Q: The target is a response regulator, with this sequence: MKTPDIFYVEDDTDYAFFMQSAVQEVKDTLNLTIVEDGKEALTKLQSFVDSKVKPKLILLDLNLPGLSGLDLLKFIKDIPYLKSIPVILFSTSDNPDDVKASIEFGANAYLAKPNGYENLVKCLHSVHDFWFNQHLRLN

The starting minibinder is: SLSLLQRIIAIFDAEDPEEAFDRFVEFSEEIEELNGLEQIHLAFSIFLEEWAKEHPEDREEAERLQRRADEIFERLMEERRRR

Modelled complex:
């Protein structure tokens, strides 16, 4: 199985398309894997564990149907193999309770979804630079 | 034996609340670690919440099963803490 650089959970197919395009514009060699619901995300995460594959970054949309991004965050941070992977909540919500919960459950960052494609590309440049170039990780 | 993540997935793959509950009980009895027990209880609670949204006619059954699961969870957490 090919290791994704970024594992992204997002149920909005239009926004997922924007993310795919924006990631490619930031660096066309970045491998992005997108899943559209929380149960599919758990299954994919299990496959990473089974195959000894570790994404460099996990992006979670907060507002997923069923199993929420906060629920996924809790599960990820309690799984020894996965808990060292940086997890960023990526949401249109600026609700302080959601931000507080994400911090409590071990999120590495909480980012507001940028308005418009150009702002998304700028945001992803910053995310890529910090988490891929600056952040020290264990393998 | 199943890992914690595999057990969580198995609860979400249940076909109905009774099957999910049976898996919750089985996995809870097998897990010794407090955080694993918490995660299995959380997974079952989420399953019931989502089931009740999709099947409003089962809301009372889901509430009943949630109370039973909470009682089992509290008992097991106390037992595990004493060890």

A: All structures here are predictions, and each effect on binding is computed from them rather than measured.

Q: The first step is D16→N, at a binder loop position with no steady target contact. What happens?

A: Predicted stability is essentially unchanged. Asparagine also stays clear of the target, so this charge seems to matter little. The starting design remains the parent sequence, the best so far, on which each step builds.

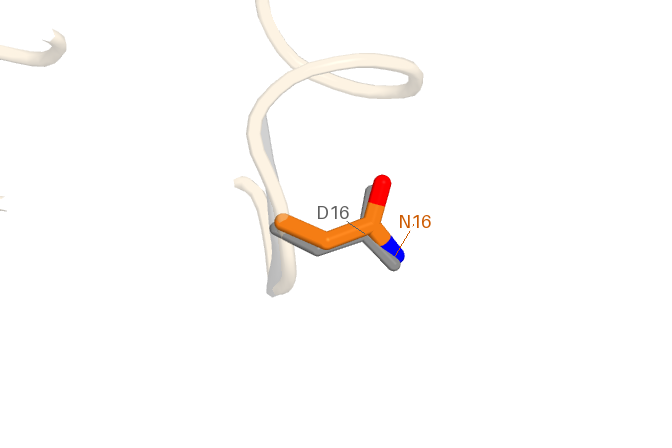
D16→N, with the old side chain gray and the new one orange; target residues, blue in close-ups, are too distant to appear. Each close-up shows one of several predicted models, with close polar atoms joined by dashes; the text counts only contacts that most of the models share.

Q: What about Q39→S in helix 3? The glutamine lies against target F75 and D78 and hydrogen-bonds to the latter.

A: This is predicted to stabilize the complex greatly, and it becomes the parent sequence. Serine keeps the F75 contact and the hydrogen bond. Elsewhere, binder E38 gains a salt bridge to target K74, binder A43 meets target F75, and binder L5 reaches target L42. A shorter side chain probably lets the helix settle more snugly.

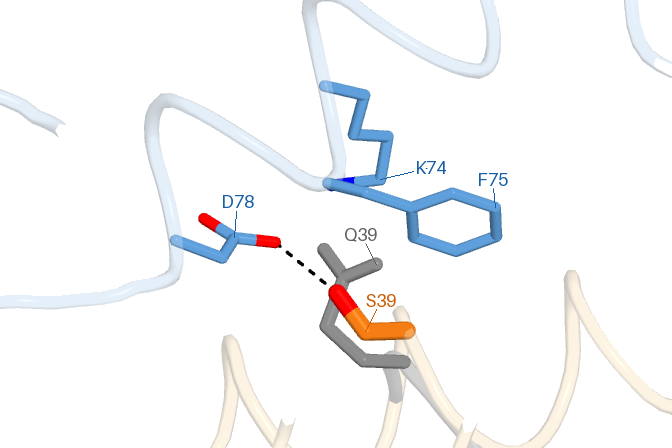
Q39→S beside target K74, F75 and D78.

Q: Next is F27→Y + S39→D + A52→L. Of these, only S39 touches the target, at F75 and D78.

A: Together they are predicted to stabilize the complex, and all three enter the parent sequence. Aspartate touches both residues and forms a salt bridge with target K74, which may outweigh repulsion from D78. Binder L42 loses target K74, while binder A43 and I46 lose target F75. The new Y27 and L52 make no steady target contact, but this step alone cannot assign credit.

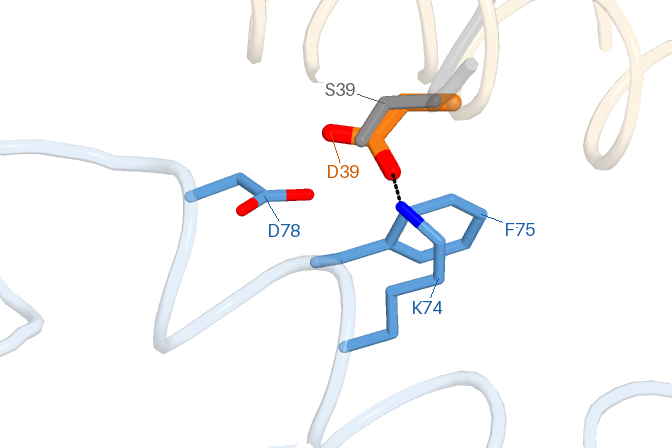
S39→D with target K74, F75 and D78.

Q: And N35→Q, where the asparagine just brushes target K74 and D78?

A: The prediction is a destabilized complex, so N35 stays. Glutamine grazes the same residues, leaving the loss unexplained by contacts.

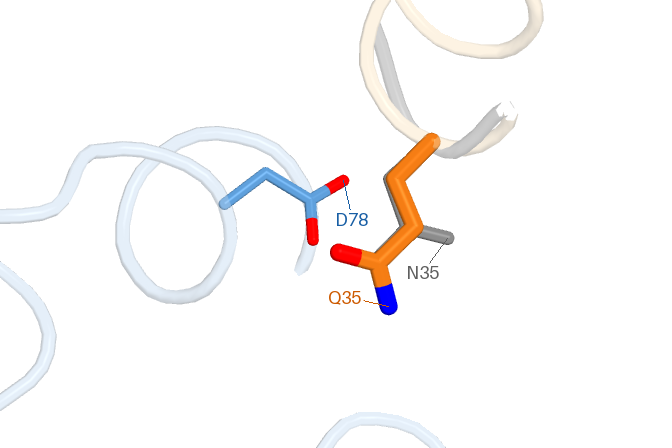
N35→Q near target D78.

Q: Binder I46 rests against target D71. What does I46→T do?

A: It is predicted to destabilize the complex and is dropped. Threonine touches target L67 instead. Being smaller and more polar, it may cover this patch less well.

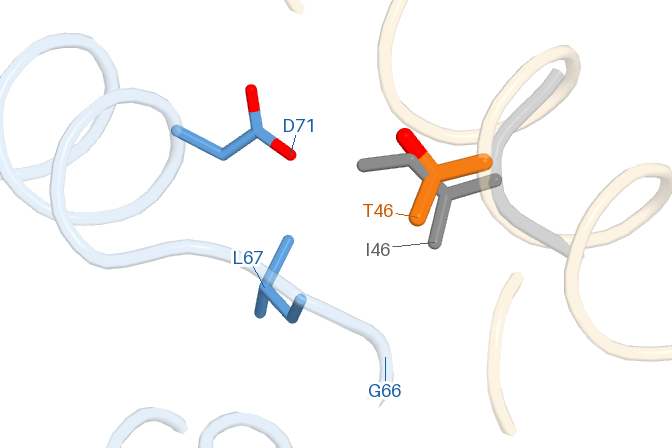
I46→T with target G66, L67 and D71.

Q: How does D39→S fare? The aspartate pairs with target K74 and sits against F75 and D78.

A: Returning to serine is predicted to destabilize the complex, so D39 stays. Serine touches target F75 and hydrogen-bonds to D78, while binder Q6, L42 and I46 pick up contacts. These apparently fail to replace the salt bridge. This reversal isolates a benefit of aspartate in the parent sequence.

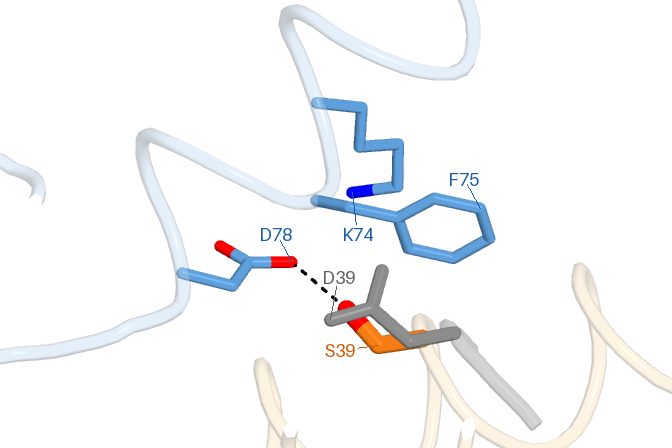
D39→S beside target K74, F75 and D78.

Q: What of R68→E in helix 4, where the arginine has no lasting contact with the target?

A: The mutation is predicted to stabilize the complex and joins the parent sequence. Glutamate makes no steady target contact either, so the interface offers no explanation. An effect on the binder's overall charge or fold is possible.

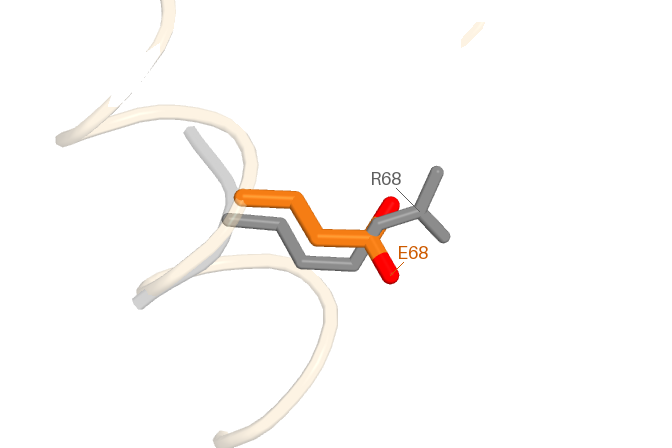
R68→E, with no target residue near enough to show.

Q: Now L5→M + D39→G + I46→K. Binder L5 nestles against target L45, Q46 and I79, D39 meets target K74, F75 and D78, and I46 touches target D71.

A: The combination is predicted to destabilize the complex severely, and the parent sequence stands. The binder cannot be placed reliably, so its new contacts are unknown. Glycine removes a charged partner and tends to weaken helices, but any of the three mutations could contribute.

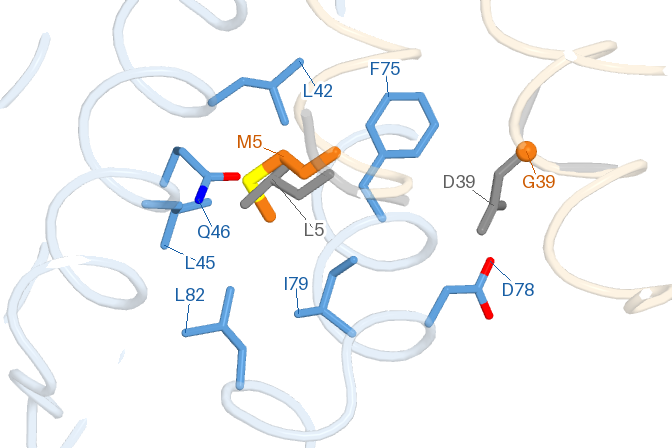
L5→M and D39→G, with target residues including L45, Q46, F75, D78 and I79.

Q: What does L5→N do alone, at that contact with target L45, Q46 and I79?

A: Strong destabilization is predicted, with no dependable binding arrangement. Asparagine is close to leucine in size but polar, so it probably suits this largely hydrophobic patch poorly. L5 is kept.

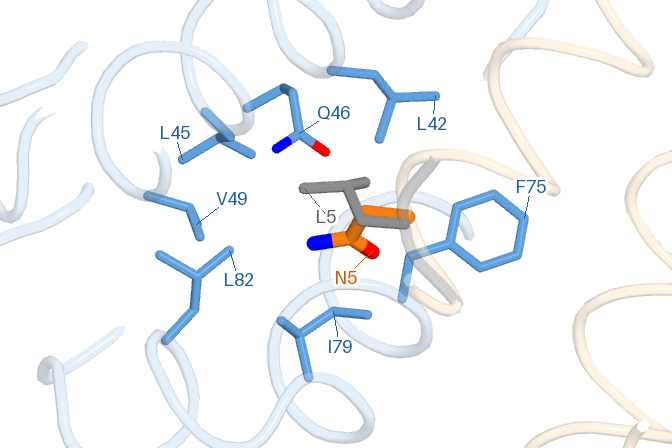
L5→N laid onto the parent sequence's pose, near target L45, Q46 and I79.

Q: And L5→Y, putting an aromatic ring at the same spot?

A: Tyrosine is also predicted to destabilize the complex greatly and is discarded. The binder's placement is uncertain. The broad, hydroxyl-bearing ring may not fit where a compact, branched leucine does.

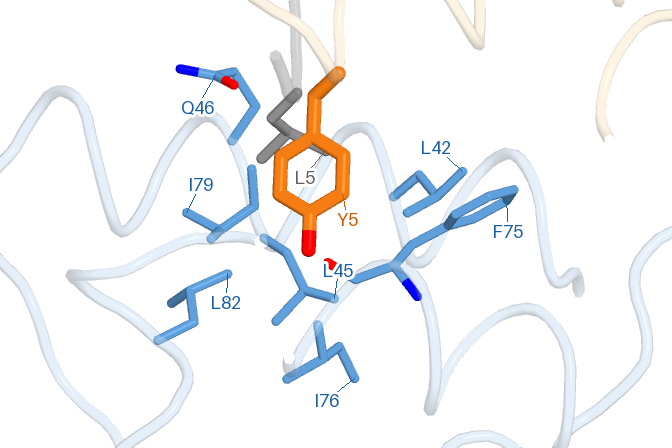
L5→Y among target residues including L45, Q46, F75 and I79.

Q: How about I46→H, replacing the isoleucine that lies on target D71?

A: The complex is predicted to be much less stable, so I46 remains. Histidine touches target L67 and D71 and hydrogen-bonds to D71. Binder L42 also reaches D71, but binder E50 loses target G66. As with threonine, a polar replacement seems a poor trade here, even with a new hydrogen bond.

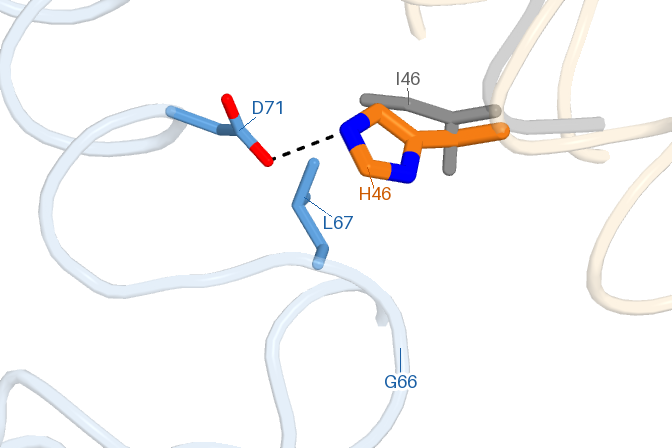
I46→H with target G66, L67 and D71.

Q: Binder E38 forms a salt bridge with target K74. What follows from E38→T?

A: Predicted stability holds about level, and the parent sequence is unchanged. Threonine only skims K74, which suggests that this salt bridge is dispensable, perhaps because binder D39 pairs with the same lysine.

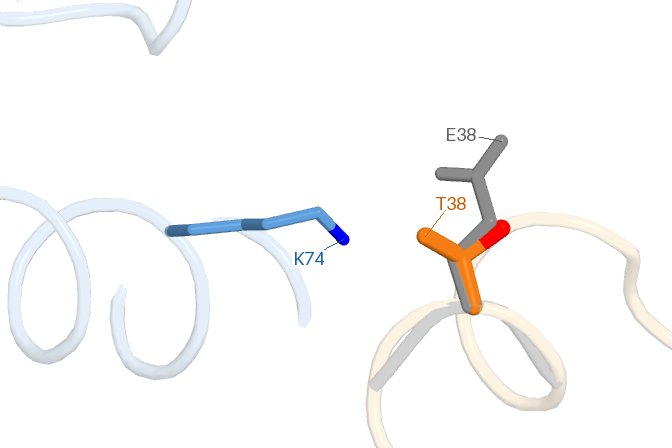
E38→T beside target K74.

Q: What happens with L5→K, where leucine meets target L45, Q46 and I79?

A: Lysine is predicted to destabilize the complex sharply and is not kept. No trustworthy binding arrangement emerges. Burying a charge against hydrophobic residues is likely costly, and the asparagine and tyrosine results also fit a need for leucine's shape and nonpolar character.

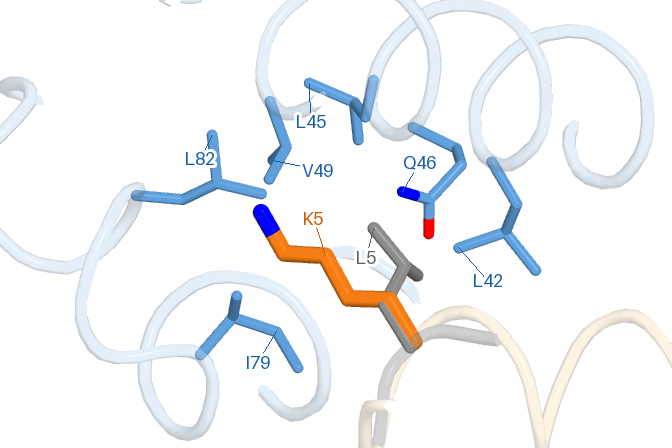
L5→K overlaid on the parent sequence's pose, near target L45, Q46 and I79.

Q: Next comes Q6→T + F12→H + E50→R. Binder Q6 grazes target Q46, F12 lies against target K39, L42, L67 and F75, and E50 touches target G66.

A: A large destabilization is predicted, and the set is dropped. The binder has no clear position on the target. Losing phenylalanine's broad hydrophobic contact is a plausible cause, though it cannot be separated from the other mutations.

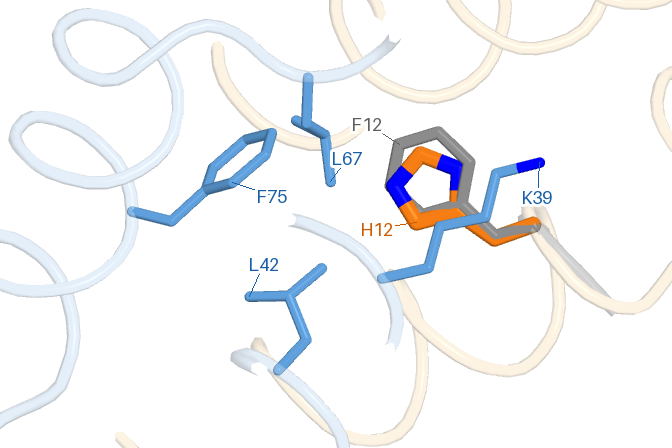
F12→H laid onto the parent sequence's pose, with target K39, L42, L67 and F75.

Q: And E38→L, at the glutamate paired with target K74?

A: This is predicted to destabilize the complex, so E38 stays. Leucine hardly reaches K74. Since threonine gives up the same salt bridge without penalty, the likelier problem is a hydrophobic side chain in polar surroundings.

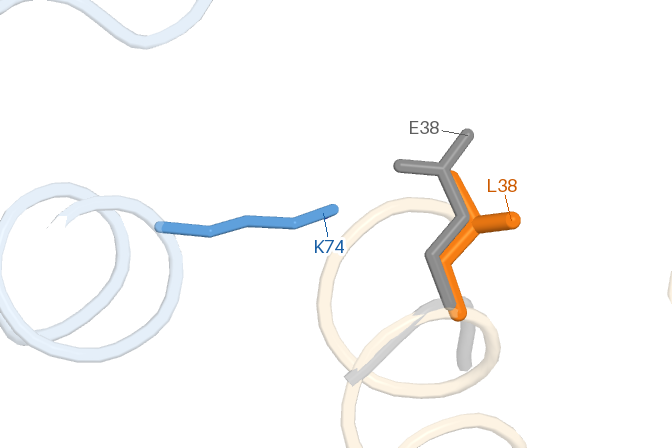
E38→L beside target K74.

Q: What about L4→I + D39→K + I46→T? Binder L4 touches target I79, D39 meets target K74, F75 and D78, and I46 rests on target D71.

A: These are predicted to destabilize the complex heavily, and none is kept. Binder I4 has no steady contact, and T46 shifts to target L67. The new lysine touches target F75 and pairs with D78, but both salt bridges to target K74 disappear. Contacts gained by binder S3, L42 and A43 apparently do not compensate. I46→T is unfavorable alone, while the other mutations' shares are unresolved.

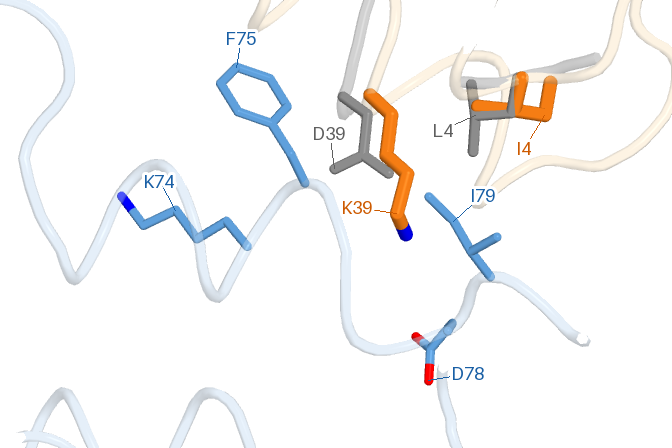
D39→K and L4→I with target K74, F75, D78 and I79.

Q: How does R23→K + D39→S + L42→R turn out? Binder R23 has no steady target contact, D39 pairs with target K74, and binder L42 lies on target F75.

A: The predicted complex is strongly destabilized, leaving the parent sequence in place. Binder R42 keeps F75 and forms a salt bridge with target D71, S39 hydrogen-bonds to target D78, and K23 stays out of contact. Binder I46 gains target F75, while N35 loses target D78. D39→S alone costs less, so another mutation, plausibly L42→R, probably adds to the loss.

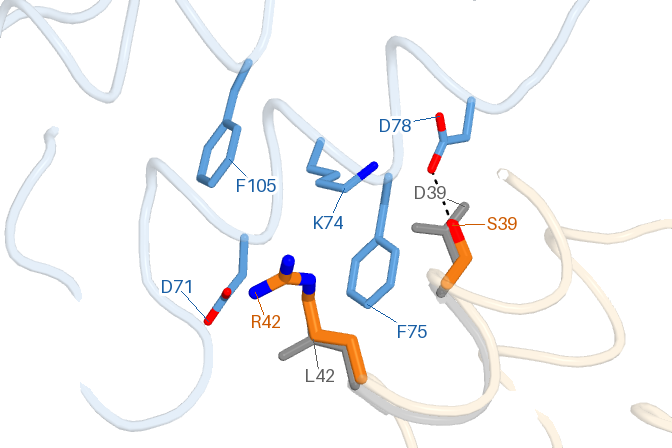
D39→S and L42→R with target residues including D71, K74, F75 and D78.

Q: Consider Q6→Y + I9→W + D39→Y. Binder Q6 brushes target Q46, I9 sits against target L42 and Q46, and D39 meets target K74, F75 and D78.

A: The trio is predicted to destabilize the complex greatly and is set aside. No reliable placement is found. Three bulky rings may crowd the interface, but none can be singled out.

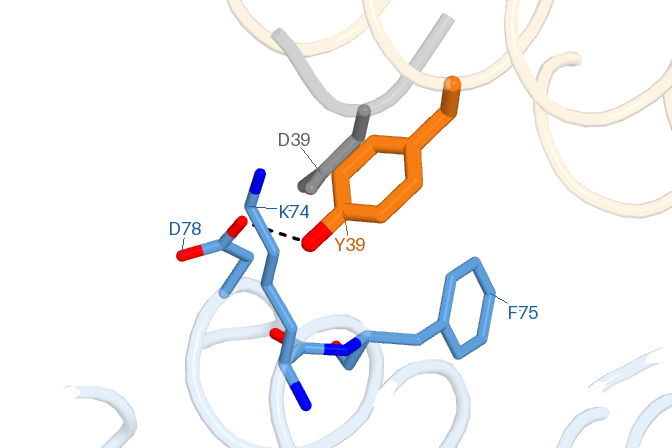
D39→Y with target K74, F75 and D78.

Q: And D39→R alone, replacing the aspartate that pairs with target K74 next to D78?

A: Arginine is predicted to destabilize the complex severely, so D39 stays. It lies against target K74, F75 and D78, hydrogen-bonds to the K74 backbone and forms a salt bridge with D78. However, both salt bridges to K74 vanish, and binder N35 loses D78. A long, positive side chain seems to disrupt its neighbors more than its own contacts repay.

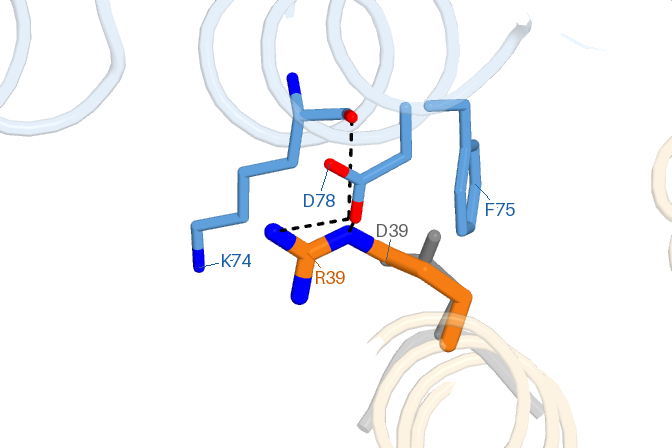
D39→R with target K74, F75 and D78.

Q: Which design comes out best overall?

A: The one carrying F27→Y + Q39→D + A52→L + R68→E, predicted to form a far more stable complex than the starting design: SLSLLQRIIAIFDAEDPEEAFDRFVEYSEEIEELNGLEDIHLAFSIFLEEWLKEHPEDREEAERLQREADEIFERLMEERRRR

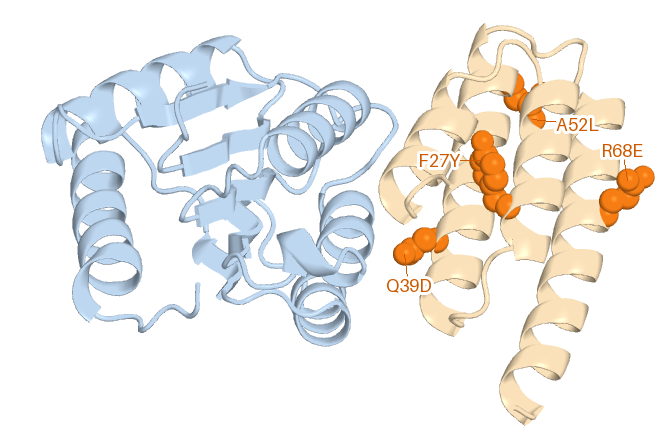
The final complex, with the target pale blue, the binder pale orange and side chains that differ from the start as orange spheres.

Q: What does this target want from a binder?

A: The predictions favor a hydrophobic face on helix 1, where binder L4, L5, I8, I9 and F12 cover target L42, L45, Q46, L67, F75 and I79. The evidence is clearest for leucine at position 5, where asparagine, tyrosine and lysine are each strongly disfavored.

On helix 3, they favor a short side chain at position 39, preferably aspartate paired with target K74, over glutamine or arginine. Position 46 prefers isoleucine to threonine or histidine. Position 35 prefers asparagine, which hydrogen-bonds to target D78 in the final model, to glutamine. Position 38 accepts glutamate or threonine better than leucine, and away from the interface, glutamate is favored over arginine at 68.

The predictions argue against trading these features for extra polar contacts: a new hydrogen bond or salt bridge can accompany a much less stable modelled complex.